# Refining a minibinder against gluconokinase

A phenylalanine on a loop of bacterial gluconokinase, the enzyme that phosphorylates gluconate, draws side chains from both helices of a 90-residue minibinder around its ring. It marks one end of a long interface, which we explore here a few swaps at a time. Every structure and binding outcome below is a computer prediction, not a measurement.

Target sequence: MGVWGSGKTTVASLLAERLGCAFMDGDDLHPRENVEKMRSGLPLNDGDRLPWLEAIARRIDDWRERGESGVITCSALKRAYRGIIVGQRPDTNLVYLRGLREVIHGRLMARTAHFMPAGLLDSQFATLEEPAEDERPILVDIEASPSLIVDEIVRRLALSR

Starting binder: HHHLSRRERRFYEELREERRENFQAALRRLDDLIRMYREVQRRAEEDGGDNEELEEELRELQMMMFHLLMMLMRWADEMFDSSIFVYQPQ

A model of the two together, with the target as the first chain:
């Protein structure tokens, strides 16, 4: 896993530090029911995720009401999830770390593909919903160091203001 | 107004750390399965490749590796956030 799997440091926490604003891990906003379900080993469905995604959107609205900046992370893999968080809020920017999921999944697959029956893994690559242009994402490729990635994000955020 | 207490925030931090520890343990388990597969495969080749018991054991190991891989991919998606939402006042 290298640098991408270590520690609590992420691009988002470094970005919040650079912007001088709050950082929040979106997982902290799960309702208690979701946490209990995950702790028991049960997967969350879309119905479980909806109140969580709305809580993330509401936290952003709280920042807006207070005139405060903020950075919040979410594994919002589906367009519908990102739509709930961003909605029609032009002052909320989606930054997407392109290639992170592919690098991690690619490394896991490289460990195991030799041992799998042909075709068994093919269907598993079809679930990623990268942001489309109409979501107006700041797409950042992950091959650079975290600080260089953050430099690029800050530059892109300044241009979109 | 319901804010997470300090105890609740600590609980979620512990849950995230538990997931990371579980992820690393699952990777070690996957490597163990790969090692077992290679050993059974070697034995099957020595028998000329027509031992049904060894072939069934290989299929069982493949399925175990597949399920563990799917679990690892799900956990990786949960641990490695791809989306960052940035709010800045206009």
């Amino acid at each position: 896993m290298g640098v991408w799997g270590s520690g609590k440091t992420t691009v988002a926490s470094l970005l919040a530090e650079r912007l001088g604003c709050a950082f929040m891990d979106g997982d902290d906003l799960h309702p208690r029911e979701n946490v209990e379900k995950m702790r028991s080993g049960l997967p969350l469905n879309d119905g479980d995720r909806l109140p969580w995604l709305e809580a993330i959107a509401r936290r952003i609205d709280d920042w807006r009401e207070r005139g405060e900046s903020g950075v919040i992370t979410c594994s919002a893999l589906k367009r519908a999830y990102r739509g709930i968080i961003v909605g029609q809020r032009p002052d909320t920017n989606l930054v997407y770390l392109r290639g992170l999921r592919e690098v991690i999944h690619g490394r896991l697959m490289a460990r195991t593909a030799h041992f799998m029956p042909a075709g068994l893994l093919d269907s598993q690559f079809a679930t990623l919903e990268e942001p489309a242009e109409d979501e107006r994402p700041i797409l950042v490729d992950i091959e650079a160091s975290p600080s260089l990635i953050v430099d690029e994000i800050v530059r892109r955020l300044a241009l979109s203001r | 107004h319901h804010h997470l207490s300090r105890r609740e925030r600590r609980f979620y931090e512990e849950l995230r750390e538990e997931r990371r520890e579980n992820f690393q343990a699952a990777l070690r388990r996957l490597d163990d399965l790969i090692r077992m597969y290679r050993e059974v495969q070697r034995r099957a080749e020595e028998d000329g490749g027509d031992n049904e018991e060894l072939e069934e054991e290989l299929r069982e190991l493949q399925m175990m590796m597949f399920h563990l891989l799917m679990m690892l991919m799900r956990w990786a998606d949960e641990m490695f956030d791809s989306s960052i939402f940035v709010y800045q006042p206009q």

The binder's first helix faces a charged stretch of the target and continues toward that ring, Phe115. Its second helix lies along target Leu108 and Leu121. A loop then leads into a short strand, binder residues 83 to 87, which pairs with strands of the target. Each round modifies the current lead, meaning the best design so far, and is judged against it.

## Round 1: F11I/M65L

The predicted effect of F11I/M65L is roughly neutral, so the starting design remains the current lead. In the binder's first helix, Phe11 rests against target Val35 and Arg39, which the smaller Ile11 only grazes. In the second helix, Leu65 takes over Met65's contact with target Phe115. Either flexible or branched hydrophobic side chains appear able to cover that ring.

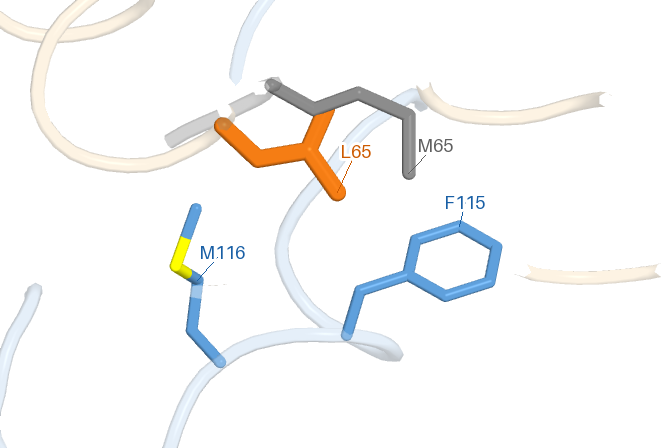
The M65L swap beside target Phe115 and Met116, with the old side chain in gray, the new one in orange and target residues in blue. Throughout, dashed lines are the polar contacts of just the one model drawn; the text goes by what most predictions agree on, which may be fewer bonds.

## Round 2: Q88M

Q88M has a positive predicted effect and is carried forward. Just past the binder's strand, Gln88 lies against target Arg161 and hydrogen-bonds to it. Met88 gives up that bond but keeps the contact, reaches target Leu157 and makes a backbone hydrogen bond with target Asp91. Binder Val86 also gains a hydrogen bond from its backbone to target Asn93.

This swap comes alone, so the credit is its own. A plausible reading is that nonpolar contact with Leu157 and a better-seated strand outweigh the lost polar bond.

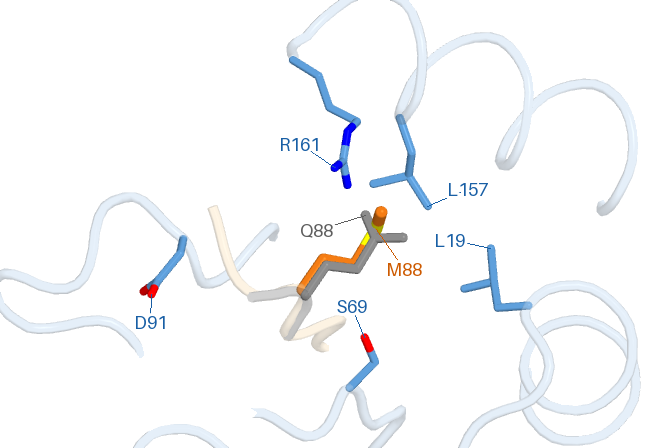
The Q88M swap with target Leu19, Ser69, Asp91, Leu157 and Arg161.

## Round 3: E18D/M79N

For E18D/M79N the predicted effect is negative, and the pair is dropped. Glu18, in the binder's first helix, forms a salt bridge with target Arg39. Asp18 has the same charge but is one carbon shorter, and it finds no stable partner. At the end of the second helix, Met79 brushes target Lys8, while Asn79 brushes Gly7.

The salt bridges from binder Arg16 to target Asp28 and from binder Arg19 to target Asp27 also disappear. Weaker charge pairing along the first helix may explain the result, though neither swap is tested alone.

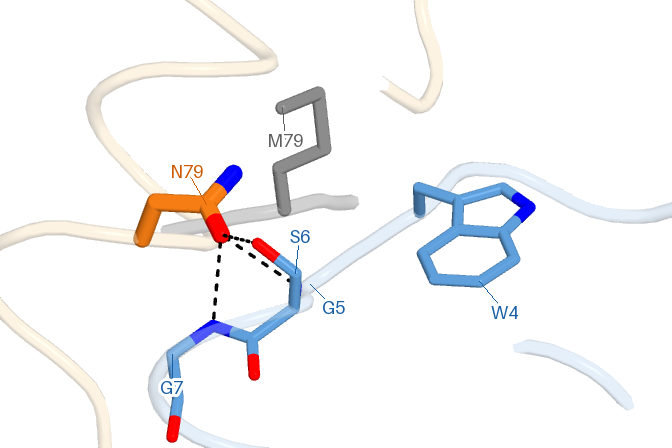
The M79N swap near target Trp4, Gly5, Ser6 and Gly7, with the old binder laid onto the new pose.

## Round 4: I84E

With I84E, the predicted effect is strongly negative, and the swap is discarded. Ile84 sits in the binder's strand, where its backbone pairs with target Val95 and its side chain nestles among target Val11, Ala12 and Leu97. The glutamate variant cannot be placed reliably on the target, so there are no new contacts to read. The likely cause is the cost of burying a charge among nonpolar groups that cannot replace its surrounding water.

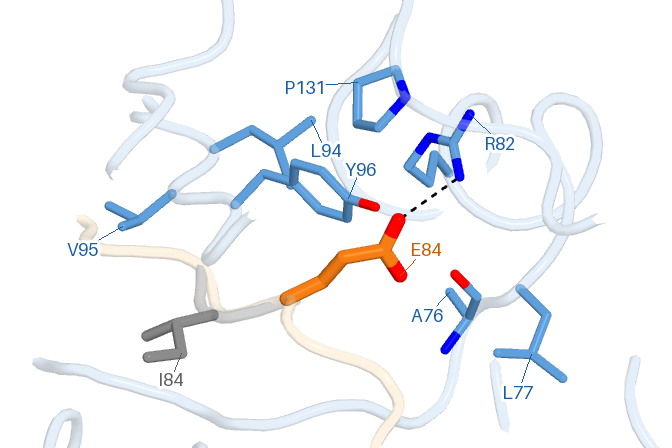
The I84E swap, shown with target residues including Leu94, Val95 and Tyr96.

## Round 5: L30F/F80A

L30F/F80A is also rejected, with a large negative predicted effect. In the current lead, Leu30 of the first helix touches target Arg111 and Thr112, and Phe80, in the loop before the strand, leans on target Ile104. No dependable arrangement of the complex emerges after the swaps. A ring at position 30 could crowd the helix contact, and alanine at 80 could leave a gap, but this round cannot separate those possibilities.

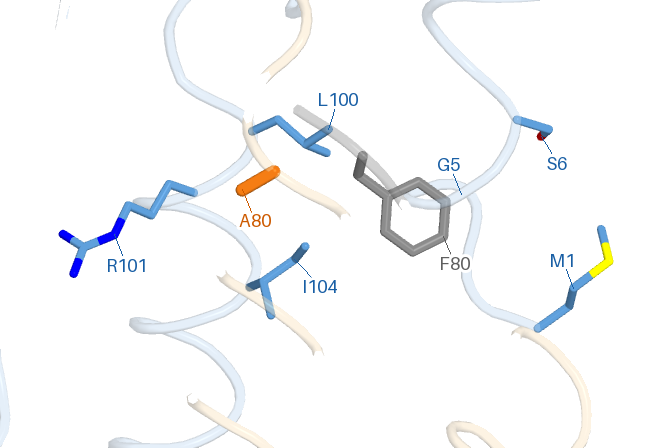
The F80A swap with target Gly5, Ser6, Leu100, Arg101 and Ile104.

## Round 6: H1S/Y12L/L69H

H1S/Y12L/L69H comes out about neutral in its predicted effect, leaving the current lead in place. At the binder's tip, Ser1 loses His1's contact with target Arg66. In the first helix, Tyr12 lies against target Asp28, whereas Leu12 meets Val35 and Met38.

In the second helix, His69 keeps Leu69's contacts with target Leu108, Thr112 and Leu121, adds Met109 and hydrogen-bonds to Thr112. Nearby, binder Met70 and Met73 lose contact with target Gln124 and Met109, respectively. A polar ring seems tolerable at 69, perhaps because it finds a partner, and gains and losses may cancel.

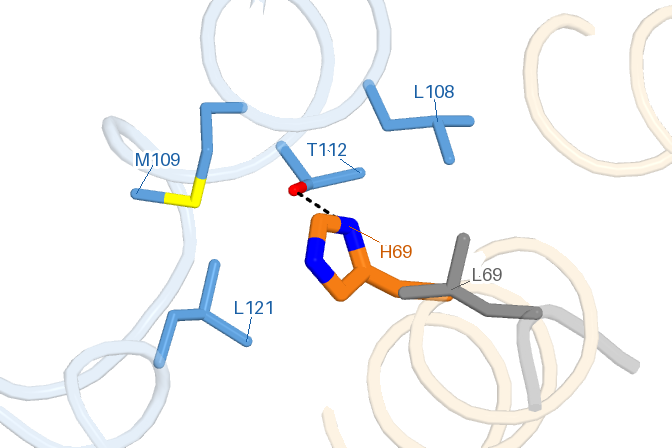
The L69H swap among target Leu108, Met109, Thr112 and Leu121.

## Round 7: I34F/L69Y/F85L

The predicted effect of I34F/L69Y/F85L is sharply negative, and none of the swaps is kept. Before the change, binder Ile34 touches target Arg111 and Phe115, and Leu69 sits against target Leu108, Thr112 and Leu121. Phe85, in the binder's strand, fills a pocket that includes target Cys74, Ala76, Ile85, Val86 and Leu94.

The variant has no trustworthy bound structure. Large rings at 34 and 69 may overfill the space between the helices and the target, while leucine would fill less of the strand pocket. No single swap can be blamed.

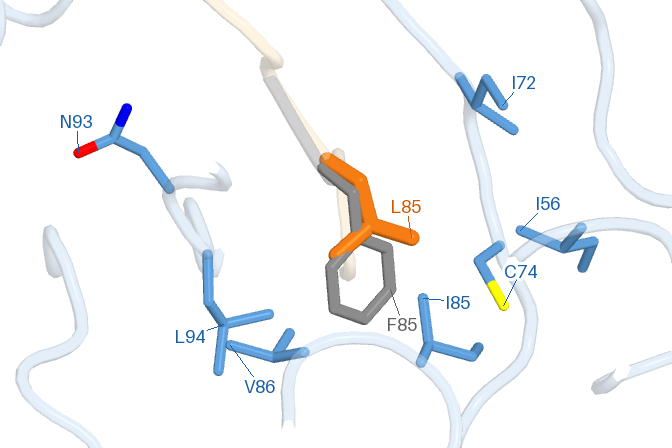
The F85L swap with target Ile72, Cys74, Ile85, Val86 and Leu94.

## Round 8: F11I/E78W

Combining F11I with E78W gives a negative predicted effect, so the current lead stands. Binder Phe11 makes only light contact with target Arg39 in this lead, and Ile11 is similarly loose against Val35 and Arg39. Late in the second helix, Glu78 skims target Arg49 and Ser75, while Trp78 settles against Met38.

F11I was part of a neutral pair in round 1, so suspicion falls on the tryptophan. Its new contact may not compensate for putting bulk in place of an acid near Arg49.

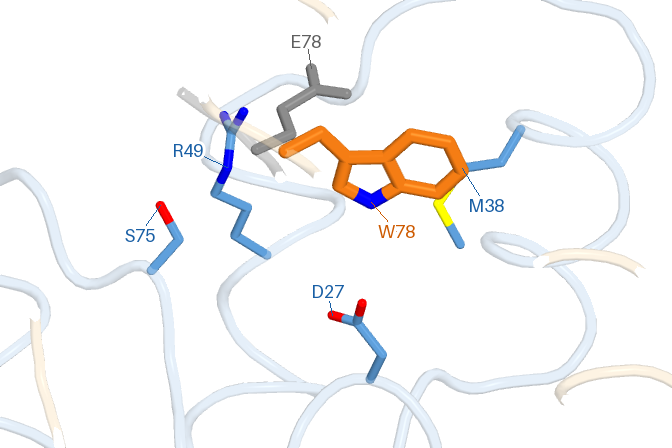
The E78W swap with target Asp27, Met38, Arg49 and Ser75.

## Round 9: A76E/P89A

A76E/P89A has a markedly negative predicted effect and goes no further. Ala76, in the second helix, just reaches target Ile104, but Glu76 holds no lasting contact. Beyond the strand, Pro89 lies along target Gly67, Glu68 and Ser69. Ala89 still touches Gly67 and Glu68, and its backbone hydrogen-bonds to Ser69 and Arg161.

Far from both swaps, binder Arg16, Glu18 and Arg19 lose their salt bridges to target Asp28, Arg39 and Asp27. An unpaired charge near Ile104 or a floppier tail might unsettle the binder, but the local contacts alone do not explain so large a drop.

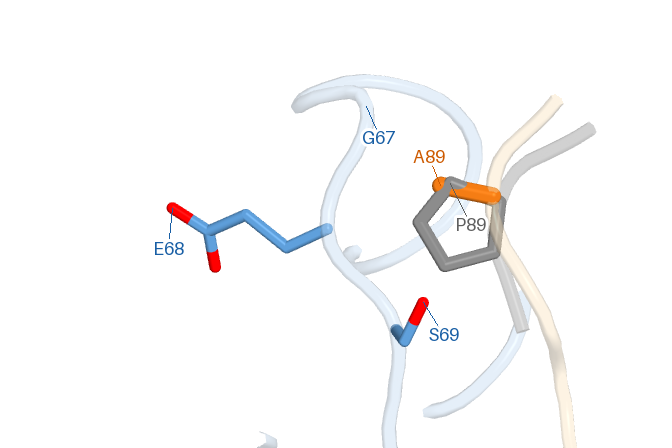
The P89A swap beside target Gly67, Glu68 and Ser69.

## Round 10: L4I/L15V/F80Y

For L4I/L15V/F80Y the predicted effect is positive, and all three swaps enter the current lead. Near the binder's start, Ile4 grazes target Met24 and Asp28 just as Leu4 does. In the first helix, Val15 preserves Leu15's contacts with target Val35 and Arg39.

More changes in the loop, where Tyr80 keeps Phe80's contact with target Ile104, adds Trp4 and Lys8, and hydrogen-bonds to the Trp4 backbone. Binder Tyr12 and Arg74 also gain hydrogen bonds to the backbones of target Asp28 and Gly41. The tyrosine is a tempting explanation, but the improvement belongs to the set.

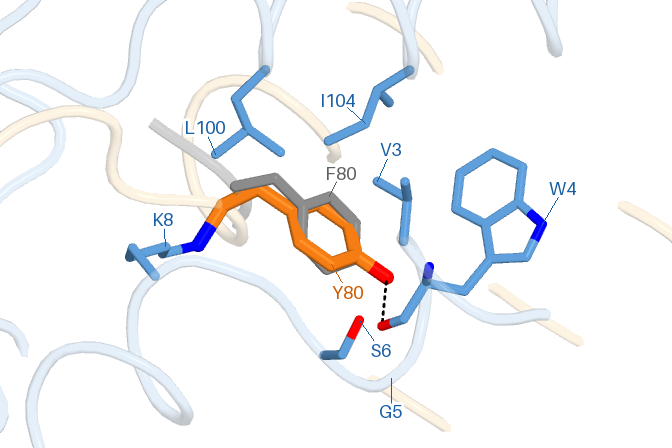
The F80Y swap with target Trp4, Gly5, Lys8, Leu100 and Ile104.

## Round 11: R16E/L30N/V86T

R16E/L30N/V86T is set aside after a negative predicted effect. Binder Arg16 pairs with target Asp25 and Asp28. Glu16, whose charge those acids would repel, instead hydrogen-bonds to the target backbone from Gly7 to Thr10. Asn30 retains only a trace of Leu30's contact with target Arg111 and Thr112.

In the strand, Thr86 keeps the backbone pairing with target Asn93 but loses Val86's contact with target Val71. The new hydrogen bonds apparently fail to repay the lost salt bridges and nonpolar contacts.

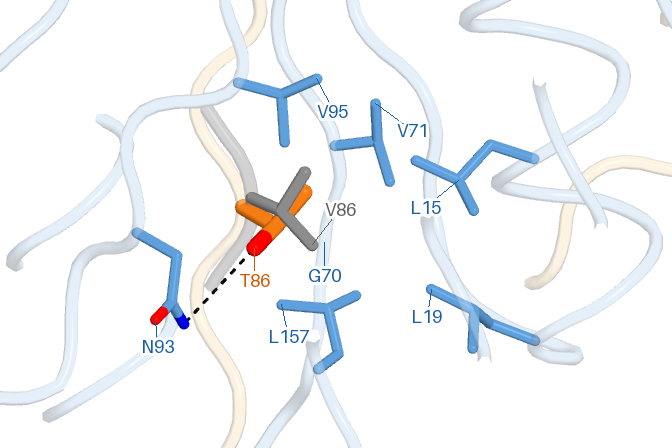
The V86T swap with target Leu15, Leu19, Val71, Asn93, Val95 and Leu157.

## Round 12: F85I

F85I alone has an essentially neutral predicted effect, and the current lead keeps its phenylalanine. The binder's new isoleucine maintains the backbone pairing with target Ile72 and still touches target Ile85 and Val86. It gives up the ring's contacts with target Cys74, Ala76, Arg82, Thr92 and Leu94. Elsewhere, binder Glu78 gains a salt bridge with target Arg49.

The pocket therefore seems not to require a ring. That hints that round 7 suffered from its helix swaps, although leucine and isoleucine need not behave alike in a strand.

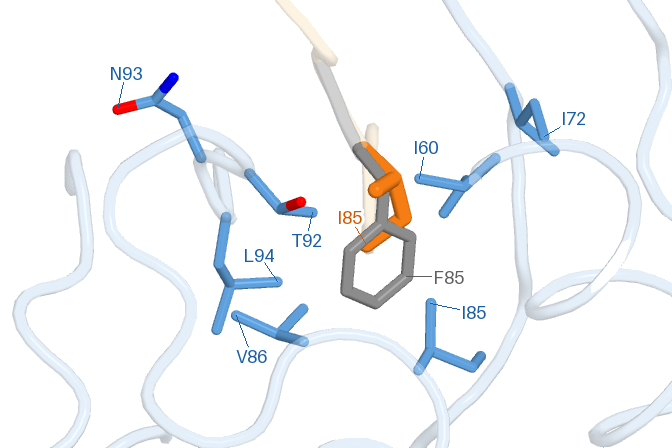
The F85I swap with target Ile72, Ile85, Val86, Thr92 and Leu94.

## Round 13: E18K/M79F/Y87F

The predicted effect is negative for E18K/M79F/Y87F, which is not retained. Lys18 reverses the binder's charge opposite target Arg39 and loses Glu18's salt bridge. Phe79 only brushes target Lys8, without the hydrogen bond that Met79's backbone makes to it. In the strand, Phe87 reproduces Tyr87's contacts, including those with target Ile60, Trp63 and Arg64.

As in round 3, losing the Arg39 bridge accompanies a poorer prediction. Both rounds also alter position 79, however, so the cause remains uncertain.

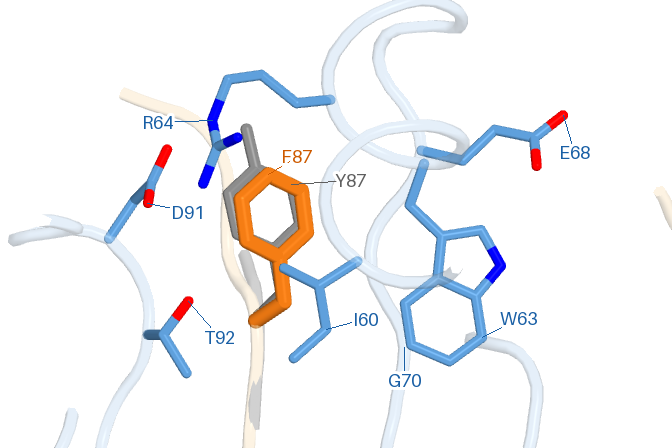
The Y87F swap with target Ile60, Trp63, Arg64, Glu68, Gly70 and Asp91.

## Round 14: I34V/E78D

I34V/E78D yields a positive predicted effect and becomes the current lead. Binder Val34 stays against target Phe115 and trades Ile34's contact with Arg111 for one with Thr112. Glu78 has only glancing contacts with target Asp27, Met38, Pro43 and Leu44, whereas Asp78 forms a salt bridge with Arg49. Binder Met70 also gains contact with target Leu121.

A compact residue at 34 may let the helices sit closer, and the shorter acid may suit Arg49. Glu78 makes the same bridge in rounds 12 and 13 without an overall gain, so the bridge alone may not be the explanation.

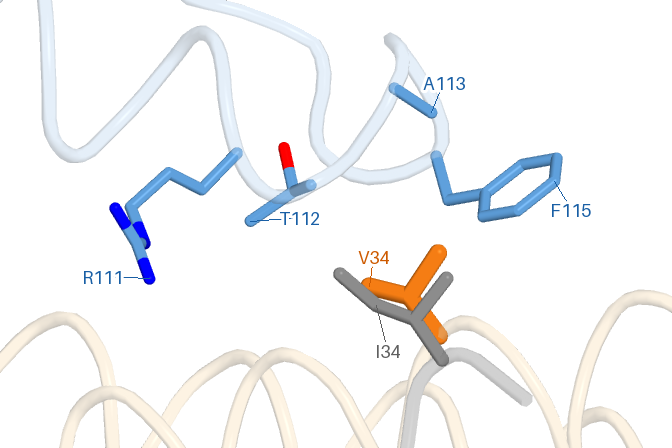
The I34V swap with target Arg111, Thr112, Ala113 and Phe115.

## Round 15: R74W/Y80F

R74W/Y80F is close to neutral in predicted effect, and the current lead is unchanged. In the second helix, Trp74 keeps Arg74's contact with target Phe125 and adds Pro43. Binder Phe80 touches target Trp4 and Ile104 just as Tyr80 does, the tyrosine's hydrogen bond being already absent in this lead. This suggests that the ring matters more than its hydroxyl, unless Trp74 masks a loss.

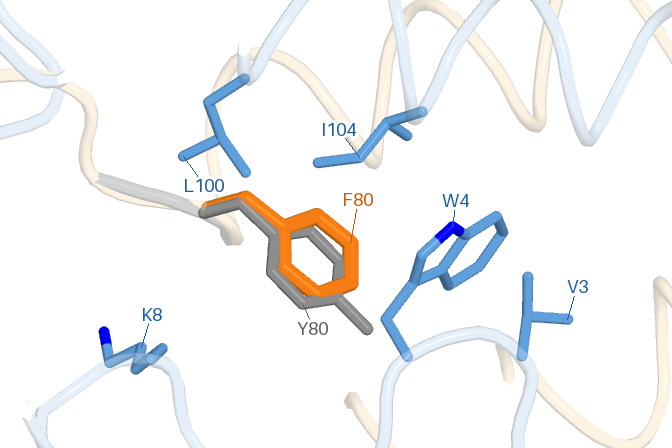
The Y80F swap with target Val3, Trp4, Lys8, Leu100 and Ile104.

## The final design

The best design overall is the one from round 14, which carries L4I/L15V/I34V/E78D/F80Y/Q88M. Its predicted binding is far better than that of the starting design, and its interface is modelled with confidence.

Final binder: HHHISRRERRFYEEVREERRENFQAALRRLDDLVRMYREVQRRAEEDGGDNEELEEELRELQMMMFHLLMMLMRWADDMYDSSIFVYMPQ

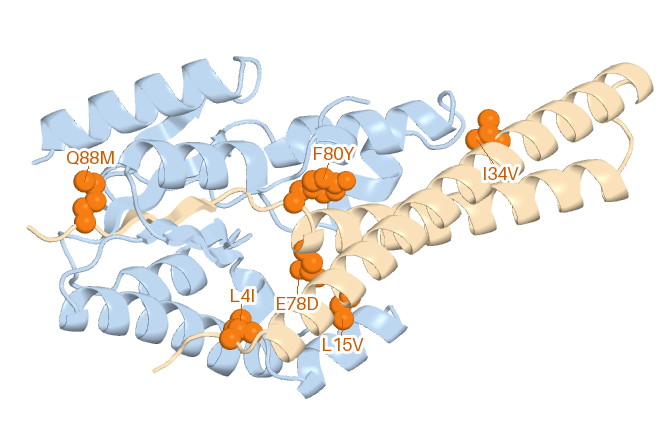
The whole final complex, with the target in pale blue, the binder in pale orange and the side chains that differ from the start as orange spheres.

## What this target wants

The predictions favor a binder strand that pairs with the target's backbone and presents nonpolar side chains. The clearest single-swap evidence supports isoleucine over glutamate at binder position 84, facing target Val11, Ala12 and Leu97, and methionine over glutamine at 88, reaching target Leu157. Position 85 accepts phenylalanine or isoleucine, while valine at 86 and a ring at 87 complete the strand's contacts.

Evidence elsewhere comes from combined swaps and is less certain. It favors moderately sized nonpolar residues at binder positions 30, 34, 65 and 69 against target Leu108, Thr112, Phe115 and Leu121, with histidine tolerated at 69. An aromatic ring at 80 suits target Trp4 and Ile104. Charges fare best when matched: binder Arg16 and Arg19 with target Asp25, Asp27 and Asp28, binder Glu18 with target Arg39, and binder Asp78 with target Arg49.

Above all, the predictions argue against burying a charge at binder position 84. More tentatively, they discourage large rings at 30, 34, 69 and 78, alanine at 80, an acid at 76 together with loss of Pro89, and swaps that break the first helix's salt bridges.